User: My target is a Fis family transcriptional regulator: MKALGKREMGRLERELVACLTDACETAKAEIVGFSWLTHRLDPEDFPGSLRITWVFEQEADKAAAVAGDAKARMLALTCQALDHAGIQLDHPAWHVRYDSEEACARVHGGDWGKRLQGH

The starting nanobody is: EVQLVESGGGVVQPGRSLRLSCAASGFTFSNYVMHWVRQAPGKGLEWIGNILVYGYTFYNPSLKSLVTISRDDSTNTLYLQMNSLRAEDTAIYYCARGKGQSLIRSGPFDSWGKGTLVTVSS

Co-folded model of the target and the binder:
């Protein structure tokens, strides 16, 4: 684990954002109810702190995707993005989260800043 | 409540430069990705670019050479510098807050300002 400086973080986020954007657009075409994805990291703890959250509109669609074939697809797209960005993780699945607008609205009033920090 | 207030619009001559500001309140500004978006008369929304939490920027490729986005977290202010303005840059310019701390380019957004009008005219 090591800290990242501002310049190194900016360069890393450029690559990661580009690759995750491609994954997001692919998934919008394939996965029912999927809406958007985002990432979060702590520059003091990289790559261990990296979290990638796949967000659905409704809990029911999230639950169906996670219980079905879409889970493996989301993980594969995430790993592909990480590989292209040059980020290696020992256990990529541990860095992937699944969430919904419905749950965020219910628990955090729709405030994704609070929602994502609480995880 | 989240508030975003754009300012600095007005009438400018072609070829001139203009800097727009967006004053943010009601949230921890430094934790959010911020965006600029514009809408020309009779057109759809056009994403201009964003600035991430740690200062890296992404731009619409068609506007990349003409715009610079910056932020001042000490004053909760987002800026858009536009250079070599053309008539087709006439639009309402909006700032928008992205969802979460770091987001995929071009959205989604959860809060928008009311916009500031820029008219590029002789």
């Amino acid at each position: 684990m090591k800290a990242l400086g501002k310049r190194e973080m900016g360069r890393l986020e450029r690559e990661l954002v580009a690759c995750l954007t491609d994954a997001c657009e692919t998934a919008k075409a394939e996965i029912v109810g999927f809406s958007w994805l985002t990432h979060r990291l702590d520059p003091e703890d990289f790559p261990g702190s990296l979290r990638i959250t796949w967000v659905f509109e409704q809990e029911a669609d999230k639950a169906a995707a996670v219980a079905g074939d879409a889970k493996a697809r989301m993980l594969a797209l995430t790993c592909q993005a990480l590989d292209h960005a040059g980020i290696q993780l020992d256990h990529p699945a541990w860095h992937v989260r699944y969430d919904s607008e419905e749950a965020c609205a219910r628990v955090h009033g729709g405030d994704w800043g609070k929602r994502l920090q609480g995880h | 409540e989240v508030q975003l207030v754009e300012s600095g619009g007005g009438v400018v001559q072609p070829g001139r430069s203009l800097r727009l500001s967006c004053a943010a309140s009601g949230f921890t500004f430094s934790n959010y990705v911020m965006h600029w978006v514009r809408q020309a008369p009779g057109k759809g929304l056009e994403w201009i670019g964003n600035i991430l939490v740690y200062g890296y920027t992404f731009y619409n490729p068609s506007l990349k050479s003409l715009v610079t986005i910056s932020r001042d977290d000490s004053t909760n202010t987002l800026y858009l510098q536009m250079n070599s303005l053309r008539a087709e840059d006439t639009a309402i310019y909006y700032c928008a807050r992205g969802k979460g701390q770091s987001l995929i380019r071009s959205g989604p957004f959860d809060s928008w300002g009311k916009g500031t009008l820029v008219t590029v005219s002789s």

Where does it sit?

Model: Across a target helix and a neighbouring strand. With each chain numbered sequentially, CDR2 residues Leu52, Tyr56 and Phe58 cover the target helix from Gly10 to Val17. CDR3 reaches target Thr21 and the strand from Trp36 to His39, and its Lys99 pairs with target Glu101. All structures and binding outcomes here are computer predictions, not measurements.

User: What happens with p.Ser102Phe and p.Leu103Asp in the binder's CDR3?

Model: This candidate is predicted to bind worse, so the starting design stays. Ser102 has a backbone hydrogen bond to target Thr38 and rests against His39, while Leu103 meets target Trp36. The candidate cannot be placed reliably, so its own contacts are unknown.

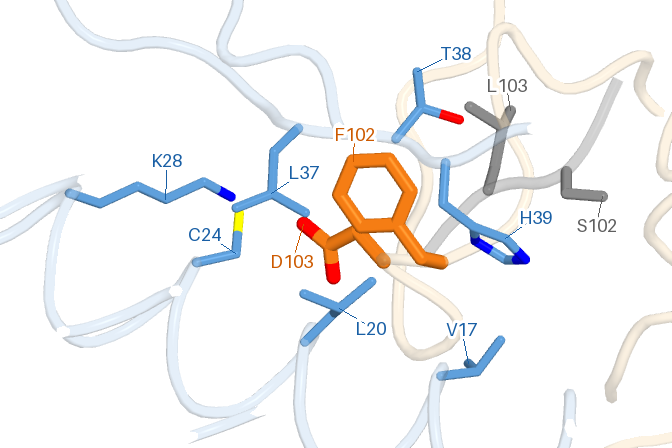
The replacements p.Ser102Phe and p.Leu103Asp are overlaid on the earlier pose near target Thr38 and His39, with old side chains gray, new ones orange and target residues blue. In every panel, a dashed line is a polar contact in that particular model; some don't hold up in repeat predictions, and the text doesn't count them.

User: And p.Ser102Thr with p.Ile104Ala?

Model: The modelled interaction gets stronger, making this the best design so far. Thr102 nestles against target Leu20, Leu37 and Thr38 and hydrogen-bonds to both the backbone and side chain of His39. Ala104 keeps isoleucine's contact with target Thr21 and adds a backbone hydrogen bond to it. Threonine's methyl and hydroxyl plausibly suit this partly greasy, partly polar spot, though either replacement could be responsible.

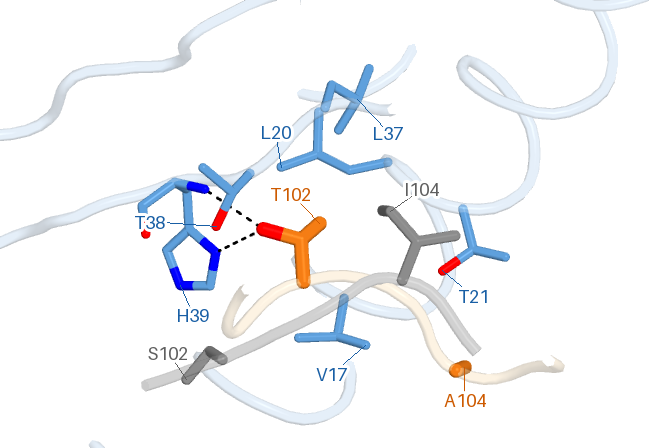
Here p.Ser102Thr and p.Ile104Ala appear with target Leu20, Thr21 and His39.

User: What about p.Leu52Pro and p.Tyr56Phe in CDR2?

Model: They are predicted to weaken binding and are dropped. Proline loses leucine's contacts with target Glu13 and Val17, whereas Phe56 lies against target Gly10 and Arg14 as tyrosine does. That suggests position 52 is the costlier change.

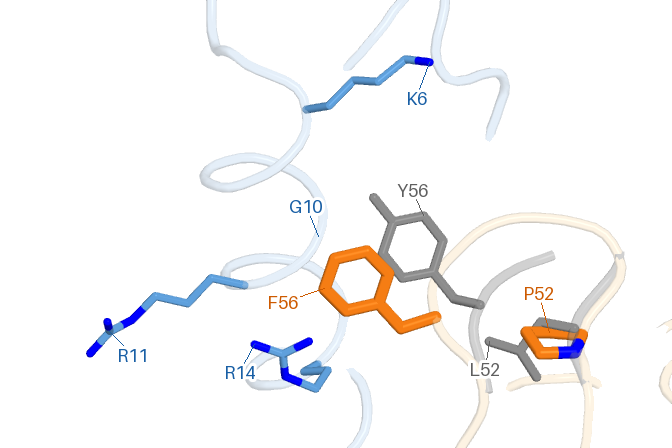
Target Gly10 and Arg14 are drawn with p.Tyr56Phe and p.Leu52Pro.

User: How do p.Tyr56Trp and p.Ala104Leu fare?

Model: The candidate is expected to be a weaker binder and is set aside. Trp56 keeps tyrosine's partners. Leu104 touches target Thr21 and Cys24 but lacks alanine's backbone hydrogen bond, perhaps because its bulk displaces the loop.

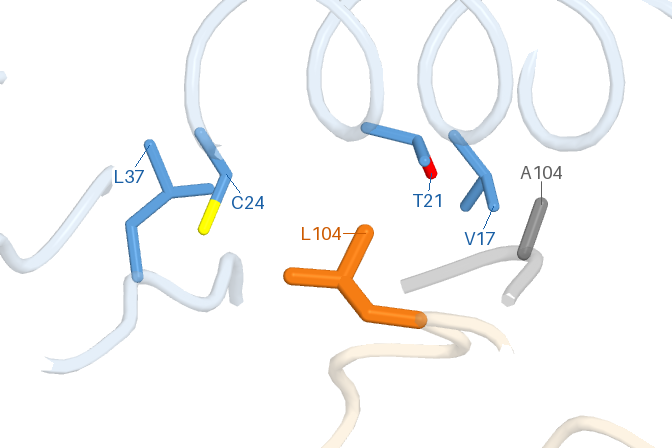
This view shows p.Ala104Leu near target Thr21 and Cys24.

User: What do p.Leu103Ser and p.Ser106Gly do?

Model: They are predicted to strengthen binding greatly, and both join Thr102 and Ala104 in the best design so far. Leu103, by now resting on target Thr21, becomes a serine that only grazes Val17 and Thr21. Neither residue at binder position 106 holds a lasting contact. The contacts do not explain the gain; smaller residues may help CDR3 settle.

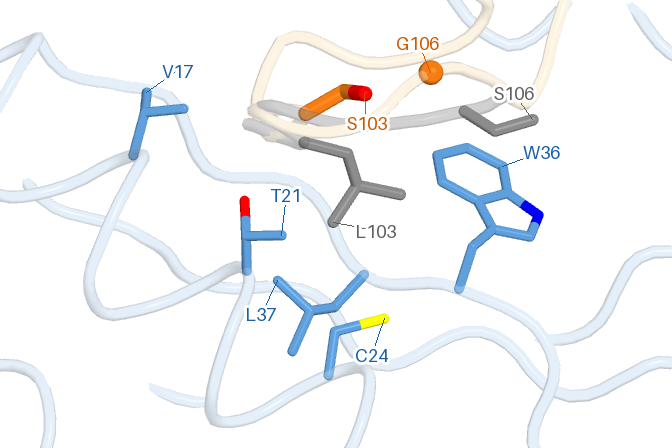
The replacements p.Leu103Ser and p.Ser106Gly are shown with target Val17 and Thr21.

User: On that design, what about p.Tyr54Phe and p.Gly100Pro?

Model: The modelled interaction gets much weaker, so neither stays. Phe54 keeps target Met9 and Glu13 but trades Gly10 for Leu41 and Pro43. Where glycine only brushes the strand, Pro100 meets target Trp36, Trp112 and Leu116 and forms a backbone hydrogen bond to Thr38. Despite other gains nearby, binder Gln101 loses its own bond to Thr38, Lys99 leaves target Trp112, and Ala104 loses packing against target Thr21. A rigid proline may rearrange the loop unfavorably.

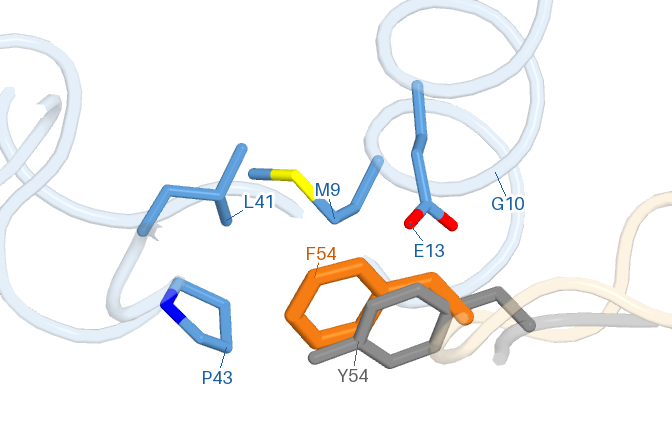
Target Met9, Glu13 and Pro43 appear around p.Tyr54Phe.

User: And p.Lys99His with p.Thr102Leu?

Model: This candidate is predicted to bind far worse and is discarded. It has no dependable placement. Lys99 lies against target Trp36 and Trp112 and forms a salt bridge with target Glu101, which a shorter, mostly neutral histidine probably cannot match. Leucine lacks the hydroxyl that Thr102 offers target His39.

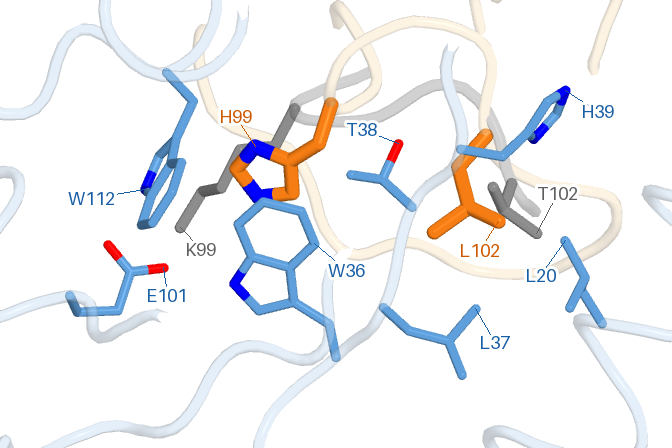
Here p.Lys99His and p.Thr102Leu are drawn with target Trp36, His39 and Glu101.

User: What if p.Thr102Leu comes with p.Pro108Trp?

Model: The pair is predicted to be very harmful and is not kept. It removes the threonine that bonds to target His39 and puts a bulky ring where Pro108 meets target Trp36. Crowding is conceivable, but no trustworthy arrangement emerges to show it.

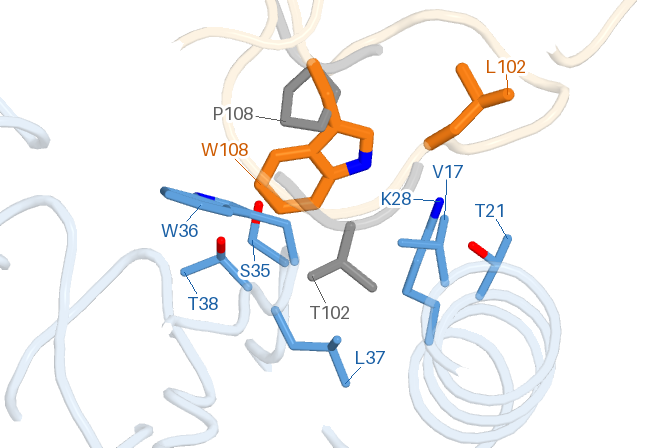
Overlaid on the earlier pose, p.Thr102Leu and p.Pro108Trp appear near target Trp36 and Leu37.

User: How about p.Ala104Ile and p.Arg105Tyr?

Model: The result is expected to be a much weaker binder, so both are left behind. Ile104 touches target Val17 in place of Thr21. Arg105 leans on Thr21 and pairs with target Asp22, while neutral tyrosine finds no stable partner. New hydrogen bonds from binder Tyr32 and Tyr54 apparently cannot compensate.

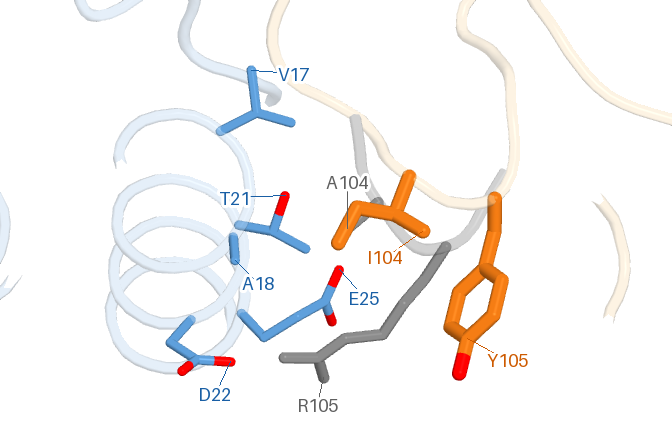
Target Val17, Thr21 and Asp22 accompany p.Ala104Ile and p.Arg105Tyr.

User: What comes of p.Leu52Ala and p.Ser103Arg?

Model: They are predicted to weaken binding sharply and are dropped. Ala52 loses leucine's hold on target Glu13 and Val17. Unlike the lightly touching serine, Arg103 forms a salt bridge with target Glu25, but it also approaches the positive target Lys28, which may offset that attraction. The whole binder shifts, blurring the cause.

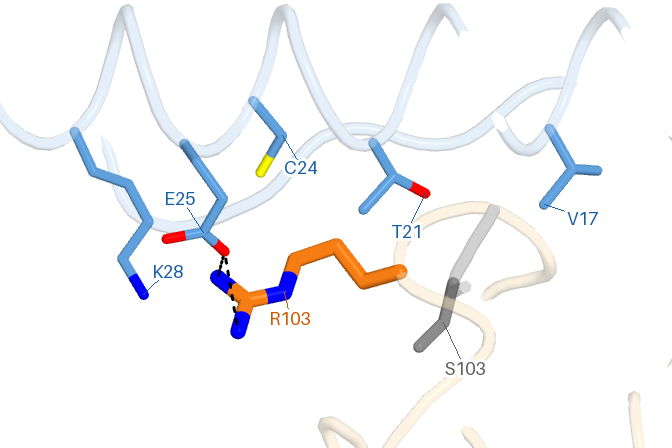
This view shows p.Ser103Arg with target Glu25 and Lys28.

User: And p.Leu52Ile with p.Tyr56Trp?

Model: The candidate is predicted to bind worse, leaving the best design so far unchanged. Trp56 adds contact with target Arg11 and a hydrogen bond to the Gly10 backbone. Ile52 keeps target Val17 but loses Glu13, so leucine's shape may matter as well as its greasiness.

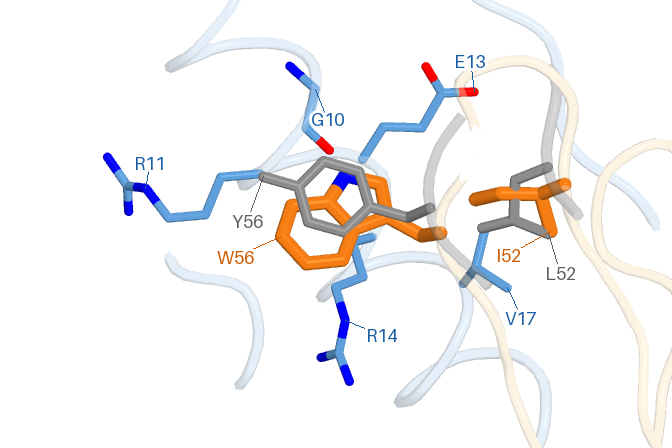
The replacements p.Leu52Ile and p.Tyr56Trp appear beside target Gly10, Arg11, Glu13 and Val17.

User: What about p.Thr102Leu with p.Arg105Ser?

Model: The modelled interaction gets far weaker, and neither is retained. Leu102 touches only target Leu37, without the His39 hydrogen bonds, and Ser105 gives up target Thr21 and Asp22. Binder Ala104 also lets go of Thr21, although Ser103 gains a hydrogen bond there. Losing polar anchors on both helix and strand is a likely cause.

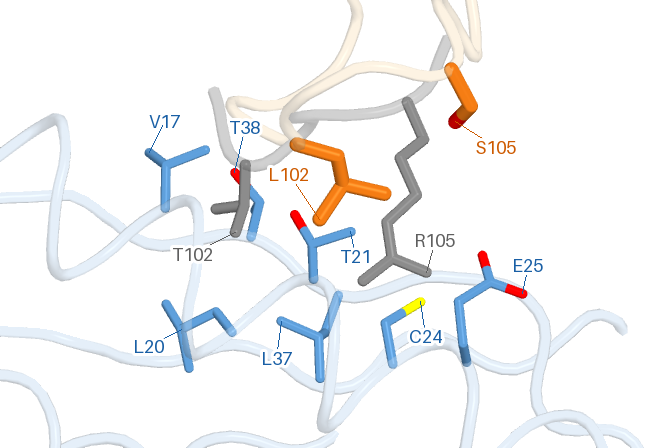
Here p.Thr102Leu and p.Arg105Ser are shown with target Thr21 and Leu37.

User: How do p.Thr57Glu and p.Thr102Ile do?

Model: They are predicted to be very harmful and are discarded. Thr57 only skims target Arg14. Isoleucine branches like Thr102 but has no hydroxyl for target His39, which may matter, although the candidate's position is too uncertain to tell.

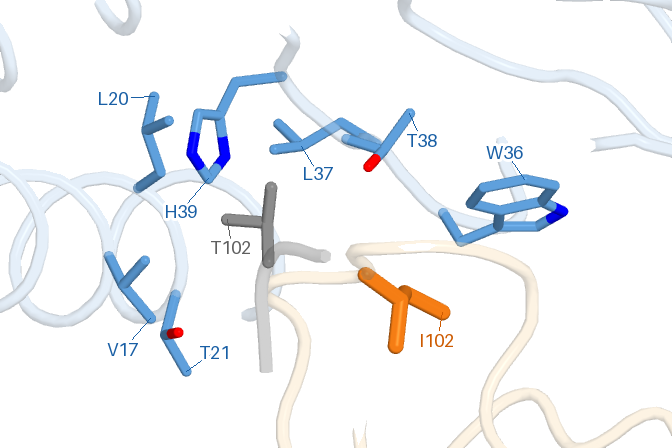
Target Leu20, Leu37 and His39 are drawn around p.Thr102Ile.

User: And p.Leu52Tyr with p.Gly55Tyr?

Model: This candidate is predicted to bind much worse and is set aside. Tyr52 keeps only target Val17, and Tyr55 lacks even glycine's faint touch on target Glu13. Binder Tyr54 also loses packing against target Met9 and Glu13, suggesting that the added rings disturb CDR2.

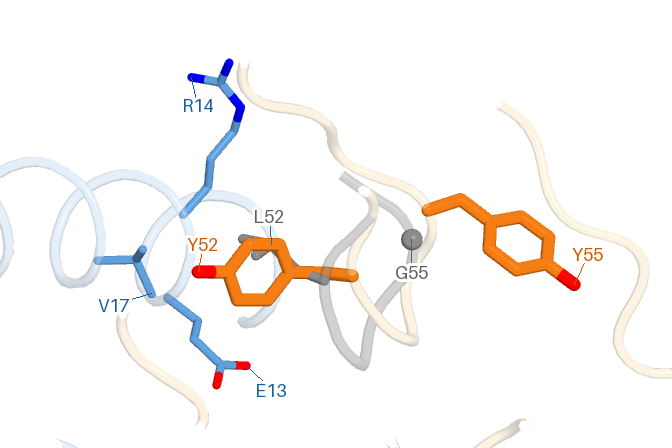
This view shows p.Leu52Tyr and p.Gly55Tyr with target Glu13, Arg14 and Val17.

User: What happens with p.Lys99Tyr and p.Ser103Met?

Model: A far weaker binder is expected, so neither stays. Tyrosine cannot reproduce lysine's salt bridge to target Glu101, and methionine adds bulk where serine hardly meets the helix. Without a reliable placement, both explanations are tentative.

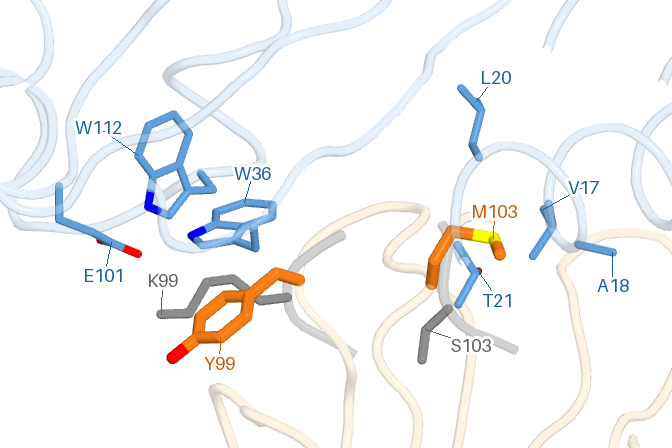
On the earlier pose, p.Lys99Tyr and p.Ser103Met appear with target Thr21, Trp36 and Glu101.

User: Suppose p.Lys99Tyr comes with p.Tyr56Glu?

Model: That is predicted to weaken binding greatly and is not adopted. Glutamate might seem a partner for target Arg14, but it replaces the ring covering Gly10 and Arg14, while the charge of binder Lys99 is again missing. The new contacts cannot be assigned with confidence.

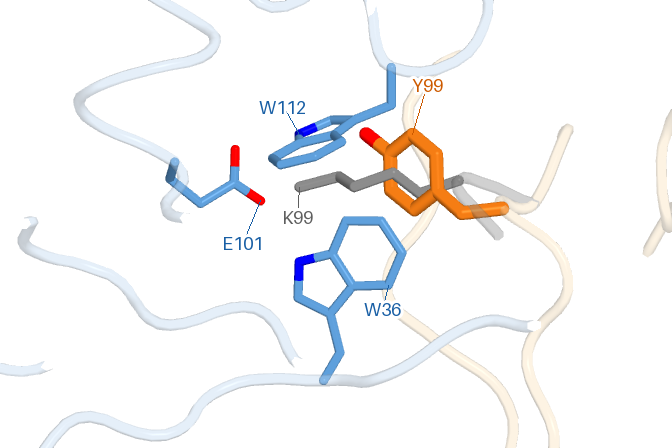
Target Trp36, Glu101 and Trp112 are shown with p.Lys99Tyr, overlaid on the earlier pose.

User: What about p.Ala104Ile and p.Pro108Gly?

Model: The modelled interaction gets much weaker, and both are dropped. Ile104 leaves target Thr21 for Trp36, which Gly108 no longer touches. Binder Arg105 loses target Thr21 and Asp22 as well, so the loop probably rearranges.

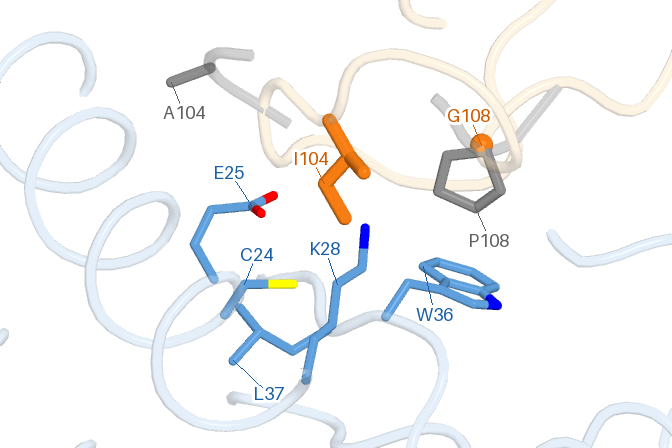
Here p.Ala104Ile and p.Pro108Gly are drawn near target Trp36 and Leu37.

User: And p.Ala104Ile with p.Arg105Gly?

Model: The candidate is predicted to bind far worse and is not kept. The binder shifts, and Ile104 lies among target Val17, Leu20, Thr21, Cys24 and Leu37, its backbone bonding to that of Leu37 instead of to Thr21. Gly105 makes a backbone hydrogen bond to target Lys28, but the Asp22 salt bridge is gone, as is the bond from binder Gln101 to target Thr38. Broader greasy contact seems a poor substitute for those polar links.

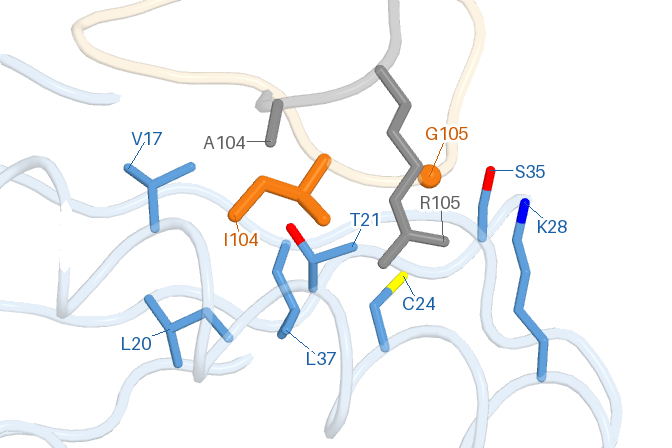
The replacements p.Ala104Ile and p.Arg105Gly appear with target Thr21, Lys28 and Leu37.

User: Which design comes out best overall?

Model: The one carrying p.Ser102Thr, p.Leu103Ser, p.Ala104 in place of isoleucine, and p.Ser106Gly, which is expected to be a much stronger binder than the start: EVQLVESGGGVVQPGRSLRLSCAASGFTFSNYVMHWVRQAPGKGLEWIGNILVYGYTFYNPSLKSLVTISRDDSTNTLYLQMNSLRAEDTAIYYCARGKGQTSARGGPFDSWGKGTLVTVSS

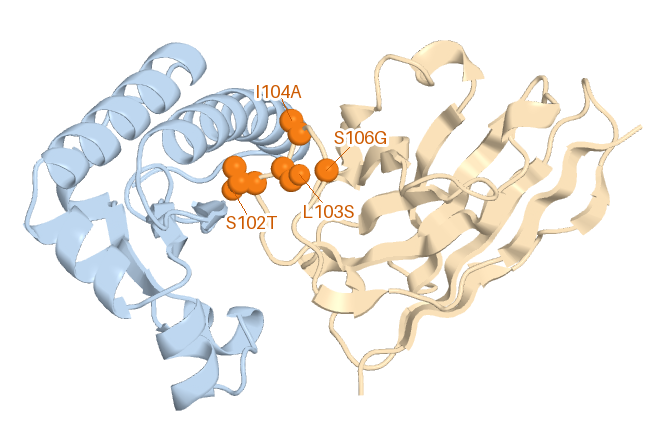
The whole final complex shows the target in pale blue and the binder in pale orange, with side chains that differ from the start as orange spheres.

User: So what does this target want from a binder?

Model: Every candidate pairs two replacements, so preferences at single positions are inferences. In CDR3, the predictions favor threonine at 102, packing against target Leu20 and Leu37 while bonding to His39, beside the backbone bond from binder Gln101 to target Thr38. They favor long, positive side chains at 99 and 105, for target Glu101 and Asp22 respectively, and proline at 108 against target Trp36. Small residues suit 103, 104 and 106, with the Ala104 backbone bonding to target Thr21.

In CDR2, they favor leucine at 52 and the aromatic Tyr54, Tyr56 and Phe58 along the target helix from Met9 to Ala18, although Phe58 is never varied.

They disfavor purely hydrophobic residues at 102, bulk at 103 or 104, reshaping Leu52, and giving up either salt bridge, even when new contacts appear elsewhere.